Target, epoxyqueuosine reductase from Eubacteriales (possibly a single domain): MDKEELRNKIKKLGVDLCGFGSVERMNSAPEGFRPRDVLPESKTVISFAIASPFGALKSTSPHPYTRIRNSISDKLNSISLDVCLLLEKEGYLAIPIPIENVFDEKTGRFRSIISIKHAAQAAGIGTIGRNSLLITPEYGSLVWLGAVLTDADIESDPLLDELCRSCDLCVKACPVNALEKEELDQKKCSSYCSGEVGGKWAIICHACRDVCPKLLGEDRSWRE

Starting minibinder: GRQEQLEEIFFYLDEAEKQLPGDPELQQFRRQFERIRDRDERGQFPSDAAFQREHNRLARQFQAFMDRNAPGFQMQMNPHQ

Structure prediction before any mutation:
């Protein structure tokens, strides 16, 4: 399978970025959450991203940001199916990685079956910043991510050098101090960042995105 | 361990309450997990396997309830994804 032809087909499905990484780049993941724990035959993780419209951050209402995030997530789940279908037509096994968390009986916890943002890092499309978001060169941190596992042996893209400048602006801006430790405190974040607004669930906080100098990438920086 | 699993469940029950405020079945799930927590605190599970069976059974039921009553709930729980 030609790597660049496959990349182009995947991008034509409506993603802005697509990368390939050996599943061995994810061997540091916790046991049970490694690619081969989910698909033992897997050799390659395929990561792809859709850049969020910048206008998502400009509304006085939280509902446009929330709708955009949910709609892009639905689109990424749909695209991950299409990627699997492309690969199966070529004779490869492939599974989509659901965006949503699912109950894992081994740990007794709700988790993604593998970490999609670490898959993106392993596939060379970005690096995880201090705010716990993936940063991409082209589109900054204002992206949403999808992933597919496959037994196709696709040459890995080069890993990127760290993009985060370690300025800690996101740490200082977090209203509930969820970024004090290296790992995001998801419980602290969720205690504040979401809730019912006007009878509908909404994400009401994106302060750690807003203050990051890497919010926008090279392809969108013309508006700054 | 058990404490971390229970803390995570109560986190998800709090998030589910945002989607289904005052839902009586959701409140019943909360009380059932509270009973598991109270039994655990009193040392009343005979083994880790006994705890895990009850915790996992109830967690599966909770997930199924949320899938029926608030589609997309799990997708909305990670604003940093």
């Amino acid at each position: 399978m030609d790597k660049e032809e496959l990349r182009n087909k995947i991008k034509k499905l409506g993603v802005d970025l697509c990368g390939f990484g050996s599943v061995e780049r994810m061997n540091s993941a916790p046991e049970g959450f490694r690619p081969r724990d989910v698909l033992p035959e897997s050799k390659t993780v395929i990561s792809f991203a859709i850049a969020s419209p910048f206008g998502a951050l400009k509304s006085t209402s939280p509902h446009p940001y929330t709708r955009i995030r949910n709609s892009i997530s639905d689109k990424l789940n749909s695209i991950s199916l299409d990627v699997c279908l492309l690969l199966e037509k070529e004779g490869y096994l492939a599974i989509p990685i659901p965006i949503e968390n699912v109950f894992d009986e081994k740990t007794g916890r709700f988790r993604s079956i593998i970490s999609i943002k670490h898959a993106a890092q392993a596939a060379g499309i970005g690096t995880i910043g201090r705010n716990s978001l993936l940063i991409t060169p082209e589109y900054g941190s204002l992206v949403w991510l999808g992933a597919v596992l496959t037994d196709a042996d696709i040459e890995s893209d080069p890993l990127l050098d760290e993009l985060c400048r370690s300025c800690d602006l996101c740490v200082k801006a977090c209203p509930v101090n969820a970024l004090e430790k290296e790992e995001l405190d998801q419980k602290k974040c969720s205690s504040y960042c979401s809730g019912e607004v006007g009878g509908k669930w909404a994400i009401i906080c994106h302060a750690c995105r807003d203050v990051c100098p890497k919010l926008l990438g090279e392809d969108r920086s013309w508006r700054e | 361990g058990r404490q971390e699993q229970l803390e995570e469940i109560f986190f998800y029950l709090d998030e589910a309450e945002k989607q289904l405020p005052g839902d009586p079945e959701l409140q019943q799930f909360r009380r059932q997990f509270e009973r598991i927590r109270d039994r655990d605190e009193r040392g009343q599970f005979p083994s880790d396997a006994a705890f895990q069976r009850e915790h996992n059974r109830l967690a599966r039921q909770f997930q199924a309830f949320m899938d029926r009553n608030a589609p997309g709930f799990q997708m909305q729980m990670n604003p940093h994804q």

The site centres on the target's stretch from Ile99 to Phe110, which faces binder helices 1, 3 and 4. Nearby lie target Arg69 and Ser73, and a patch running from Gln186 to Trp201. All structures and binding outcomes here are computed predictions, not measurements. Mutations are always in the binder, and each candidate is compared with the parent, the best design so far.

Binder Met75, in helix 4, rests against target Ser73 and Glu100, and its backbone hydrogen-bonds to Arg69. Does M75K improve predicted recognition of the target?

Result: Yes, predicted recognition improves, and M75K joins the parent. Lysine keeps the Arg69 and Glu100 contacts and adds a salt bridge to target Asp74. A positive charge probably suits this acidic patch.

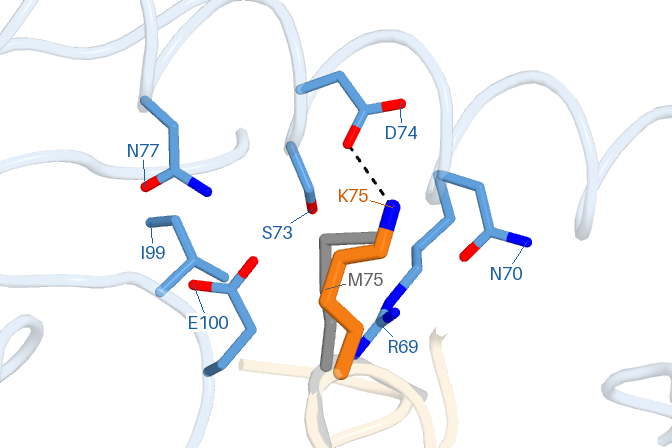
M75K near target Arg69, Asp74 and Glu100, with the old side chain gray, the new one orange and target residues blue. Each close-up shows one of several predicted models, with close polar atoms joined by dashes; the text goes by what most predictions agree on, which may be fewer bonds.

In helix 1, binder Glu8 pairs with target Arg109 and Arg111 and bonds to the Phe110 backbone, while Lys18 hydrogen-bonds to target Ser190 and Ser194. Terminal Gln81 grazes target Ile99, Lys117 and Trp144. Would the E8L, K18H, Q81V variant be a stronger or a weaker predicted binder?

Result: Much weaker, it seems. The model cannot place it reliably. Losing the charged contacts is a plausible cause, but the mutations cannot be judged separately.

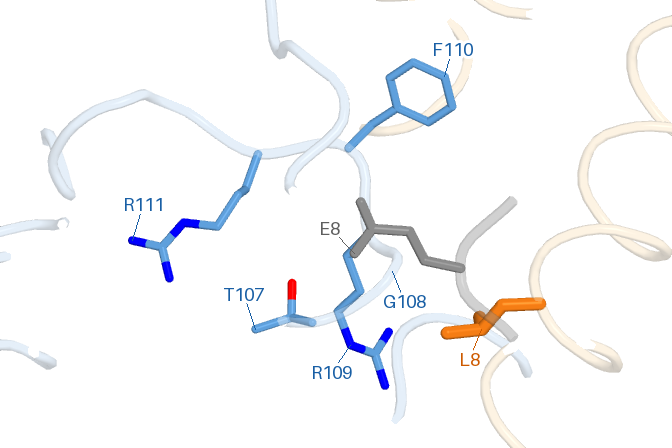
E8L beside target Arg109, Phe110 and Arg111.

Binder Met77, in helix 4, only brushes target Asn101. Any predicted binding penalty from M77R?

Result: Yes, a large one, with no dependable binding mode left. So light a contact does not explain the loss.

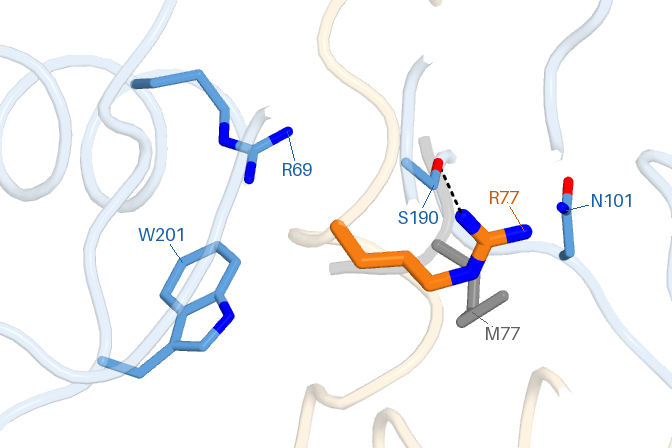
M77R near target Arg69, Asn101, Ser190 and Trp201.

Binder Gln81 lies lightly against target Ile99, Lys117 and Trp144. Does Q81S improve modelled recognition?

Result: No, modelled recognition worsens. Serine skims target Arg69 and Trp144, and binder Asn78 loses a hydrogen bond to target Asn101. The shorter residue may let the tail settle differently.

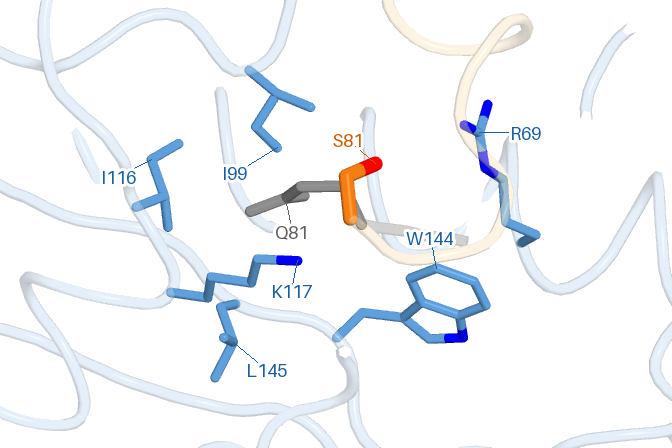
Q81S near target Arg69, Ile99, Lys117 and Trp144.

Binder Gln19, in helix 1, lies against target Trp201. Would the Q19R variant be expected to bind more strongly or more weakly?

Result: More strongly, by prediction, and Q19R is carried forward. Arginine keeps the Trp201 contact, and neighbouring Lys18 gains packing against target Ser194 and Gly195. Arginine's flat, charged tip may favor the aromatic ring through a cation–π interaction.

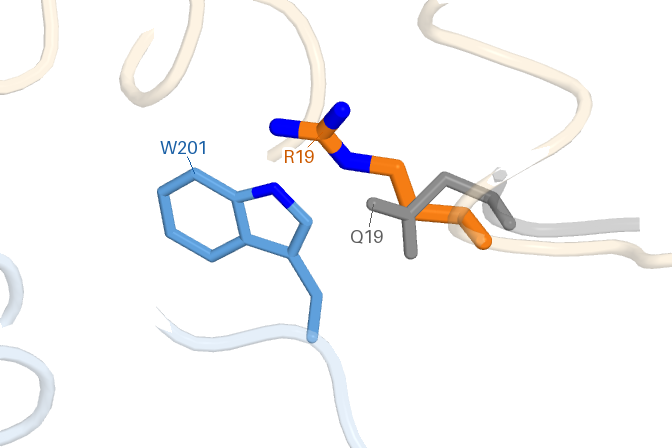
Q19R beside target Trp201.

Binder Glu8 forms a salt bridge with target Arg109. In helix 3, Asn56 touches target Phe103 and bonds to the Glu105 backbone, while Ala59 meets Phe103 and Phe110. Any computed binding penalty from E8H, N56L and A59V together?

Result: Yes, a heavy one. His8 hydrogen-bonds to target Arg109 without a salt bridge, Leu56 loses the backbone bond, and Val59 touches only Phe103. Any of these changes could contribute.

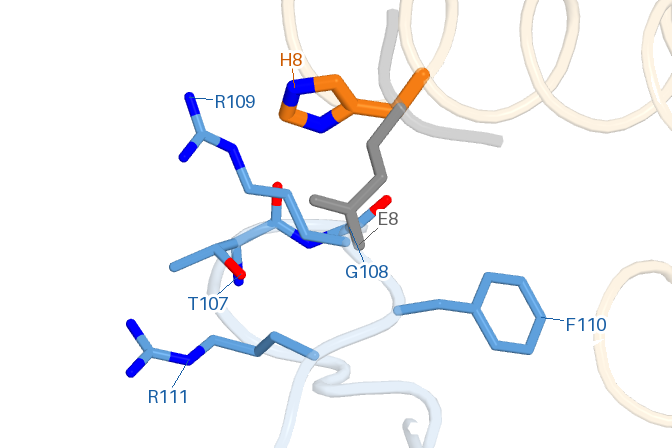
E8H beside target Thr107, Gly108 and Arg109.

The parent's Glu8 engages both target Arg109 and the Phe110 backbone. Does E8D improve predicted recognition?

Result: No; predicted recognition is about the same, and the parent keeps glutamate. Aspartate gives up the backbone bond but pairs with target Arg109 and Lys187. Charge appears to matter more than length here.

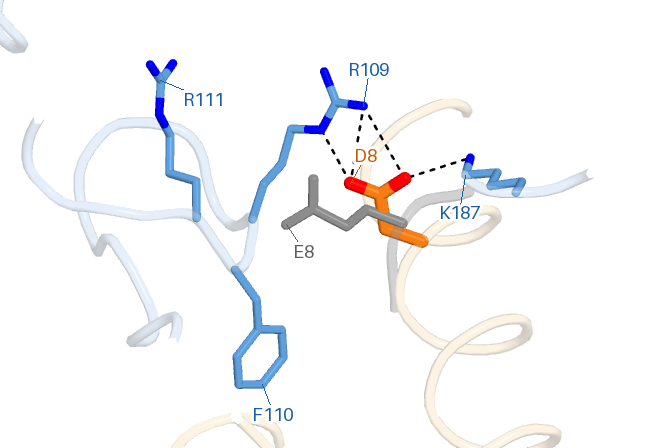
E8D with target Arg109, Phe110 and Lys187.

Binder Glu4, in helix 1, grazes the target Arg109 that Glu8 pairs with, and Phe62, in helix 3, sits against target Phe110. Would the E4M, E8Y, F62H variant be a stronger or a weaker binder in the model?

Result: Far weaker, it seems. Tyr8 only leans on Arg109, and neither Met4 nor His62 holds a lasting contact. A salt bridge and aromatic packing vanish together, so the cost may be shared.

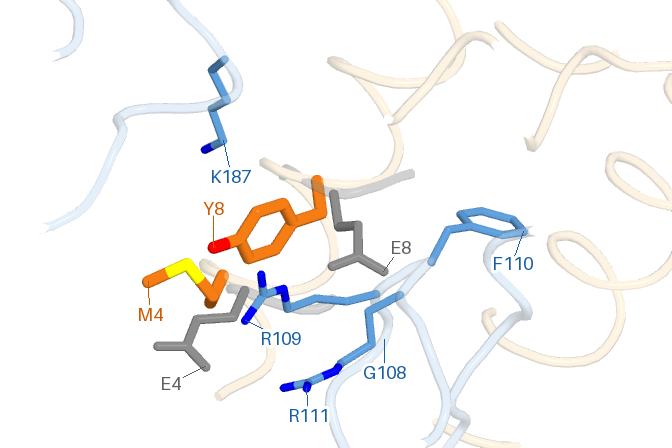
E8Y and E4M near target Arg109, Phe110 and Lys187.

Binder Lys18 hydrogen-bonds to the backbones of target Ser190 and Ser194 and to the Ser194 side chain, and lies along Gly195 and Trp201. Any predicted binding penalty from K18Q?

Result: Yes, a severe one, and no convincing complex emerges. Glutamine can donate hydrogen bonds but is shorter and neutral, which suggests that this cluster of oxygens needs lysine's reach, its charge or both.

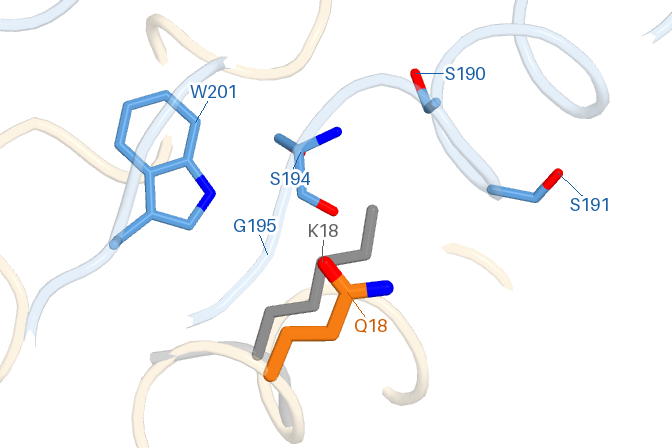
K18Q near target Ser190, Ser194 and Trp201.

Binder His55, in helix 3, contacts target Phe103 and Gly108. In the tail, Pro79 meets target Arg69 and Ile203, while His80 bonds to Tyr65, Cys205 and Arg209. Do H55Y, P79V and H80N together improve computed recognition?

Result: Yes, computed recognition improves, and all three enter the parent. Tyr55 lies against target Phe103, Val79 moves to Leu184 and Gln186, and Asn80 has no persistent partner. Binder Gln76 and Met77 gain hydrogen bonds to target Asn70 and Asn101, respectively. The tail may seat better, though no single mutation can be credited.

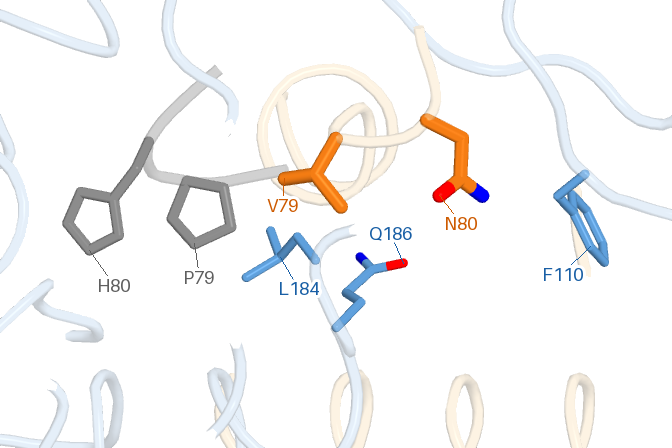
H80N and P79V with target Phe110, Leu184 and Gln186, the old binder overlaid on the new pose.

Binder Ile9, in helix 1, nestles against target Phe110. Would the I9G variant be a stronger or a weaker predicted binder?

Result: Much weaker, it seems. Gly9 makes no steady contact, and binder Gln63 and Gln74 also leave Phe110. Glycine probably opens a gap in the hydrophobic packing and may loosen the helix.

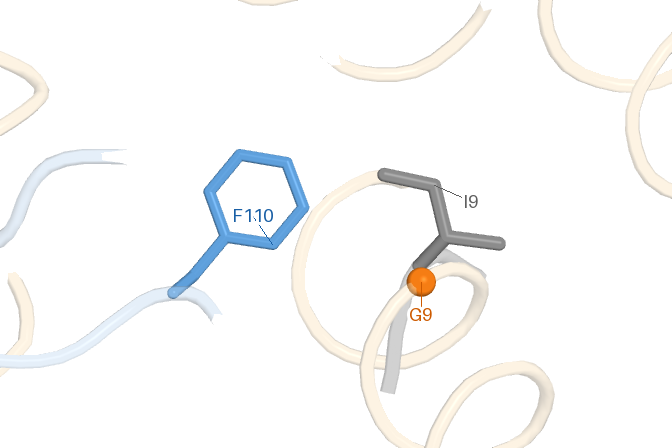
I9G beside target Phe110.

Binder Lys18 bonds to target Ser190 and Ser194, and Phe62 touches target Phe110. Asn78, in the tail, bonds to the target's Ile99 backbone and rests on Asn101. Any modelled binding penalty from K18H, F62W and N78I?

Result: Yes, a large one, and the binder shifts position. Trp62 still meets Phe110, but His18 and Ile78 trade hydrogen bonds for packing, on target Glu196 and Trp201 and on Ile203, respectively. Given K18Q, losing lysine is a likely contributor.

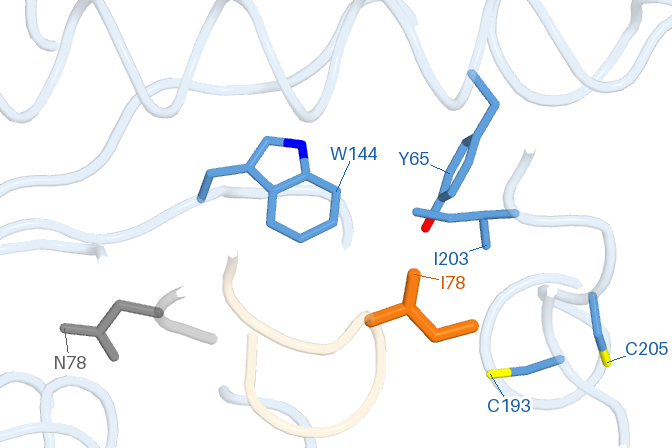
N78I near target Tyr65, Trp144 and Ile203, the old binder overlaid on the new pose.

Binder Gln76, in helix 4, hydrogen-bonds to target Asn70, reaches Arg69 through its backbone and touches Trp201. Does Q76N improve predicted recognition?

Result: No, predicted recognition worsens sharply. Asparagine merely grazes Arg69, and binder Met77 and Asn78 lose their hold on target Asn101 and Ile99. The same amide, one carbon shorter, apparently cannot keep this segment in place.

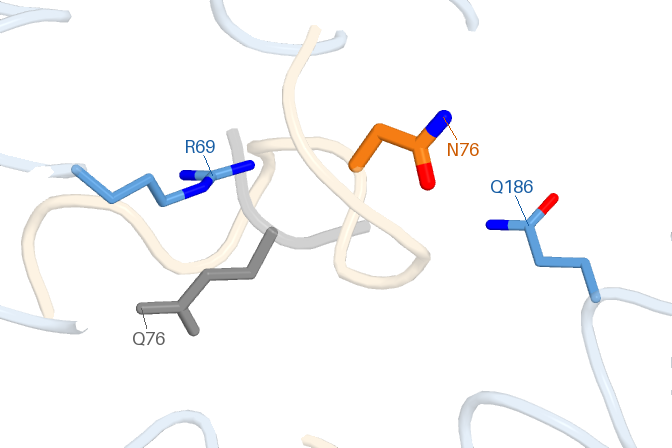
Q76N near target Arg69 and Gln186, the old binder overlaid on the new pose.

In helix 1, binder Tyr12 bonds to target Asn101 and lies against Phe110, Lys18 holds target Ser190 and Ser194, and Arg19 covers target Trp201. Would the Y12H, K18F, R19N variant be expected to bind more strongly or more weakly?

Result: Far more weakly, it seems, with no trustworthy placement. Phenylalanine cannot supply lysine's hydrogen bonds, which might be reason enough, so this says little about the other mutations.

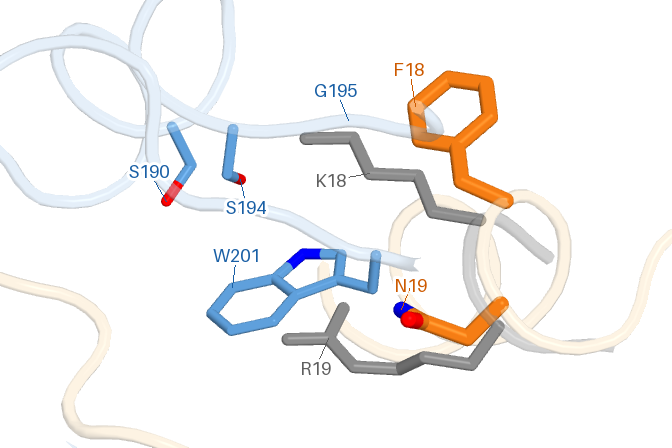
K18F and R19N near target Ser190, Ser194 and Trp201, the variant overlaid on the parent's pose.

Binder Glu8 retains its salt bridge to target Arg109 and its bond to the Phe110 backbone. Any predicted binding penalty from E8N?

Result: Yes, a steep one. The binder moves, Asn8 bonds to target Thr107 and Lys187 instead, and binder Ile9 leaves Phe110. Since similarly sized aspartate is tolerated, the missing negative charge is the likely cause.

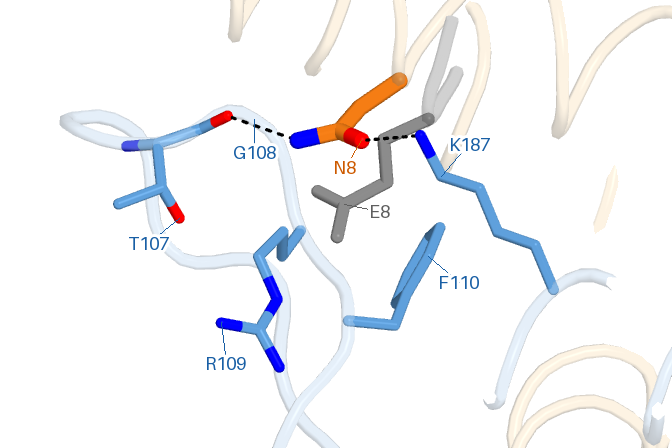
E8N near target Thr107, Arg109 and Lys187.

Binder Tyr12 contacts target Asn101 and Phe110, Lys18 bonds to target Ser190 and Ser194, and Lys75 pairs with target Asp74. Do Y12R, K18E and K75M together improve modelled recognition?

Result: No, modelled recognition falls greatly, and the model finds no reliable complex. Glutamate would likely be repelled by the backbone oxygens that accept lysine's bonds, and K75M undoes an earlier gain, but their separate costs are unknown.

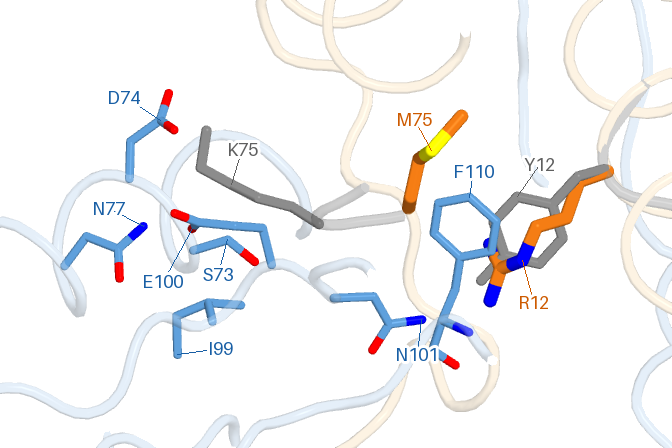
K75M and Y12R near target Asp74, Asn101 and Phe110, the variant overlaid on the parent's pose.

The best design is the tenth candidate, carrying Q19R, H55Y, M75K, P79V and H80N. It is predicted to bind far better than the start, with a confidently modelled interface.

Its sequence: GRQEQLEEIFFYLDEAEKRLPGDPELQQFRRQFERIRDRDERGQFPSDAAFQREYNRLARQFQAFMDRNAPGFQKQMNVNQ

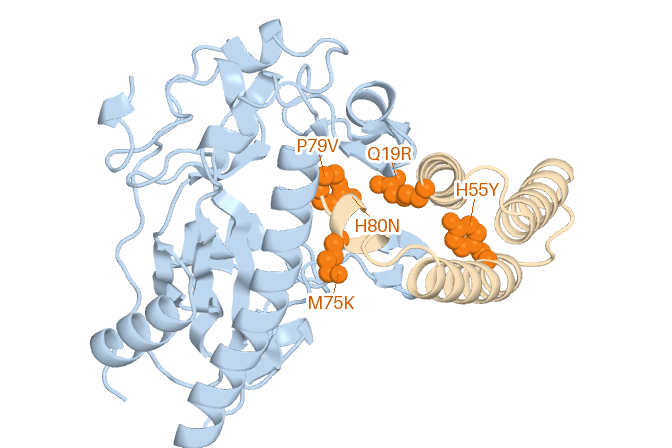
The whole final complex, target pale blue and binder pale orange, with side chains that differ from the start as orange spheres.

Against this target, the predictions favor hydrophobic packing around Phe110, flanked by well-matched charges. Binder Ile9 has direct support in that packing. Tyr12 and Phe62 share it, and Tyr55, Asn56 and Ala59 cover target Phe103, though none of these is tested alone. The charges favored on the binder are an acid at position 8 for target Arg109, lysine at 18 for Ser190 and Ser194, arginine at 19 for Trp201, and lysine at 75 for Asp74. Position 76 prefers glutamine's reach toward target Asn70.

The predictions disfavor neutralizing position 8, replacing Lys18, and stripping or shortening the side chains at 9 and 76. They also disfavor arginine at 77 and serine at 81, so even a lightly engaged residue is not necessarily free to change.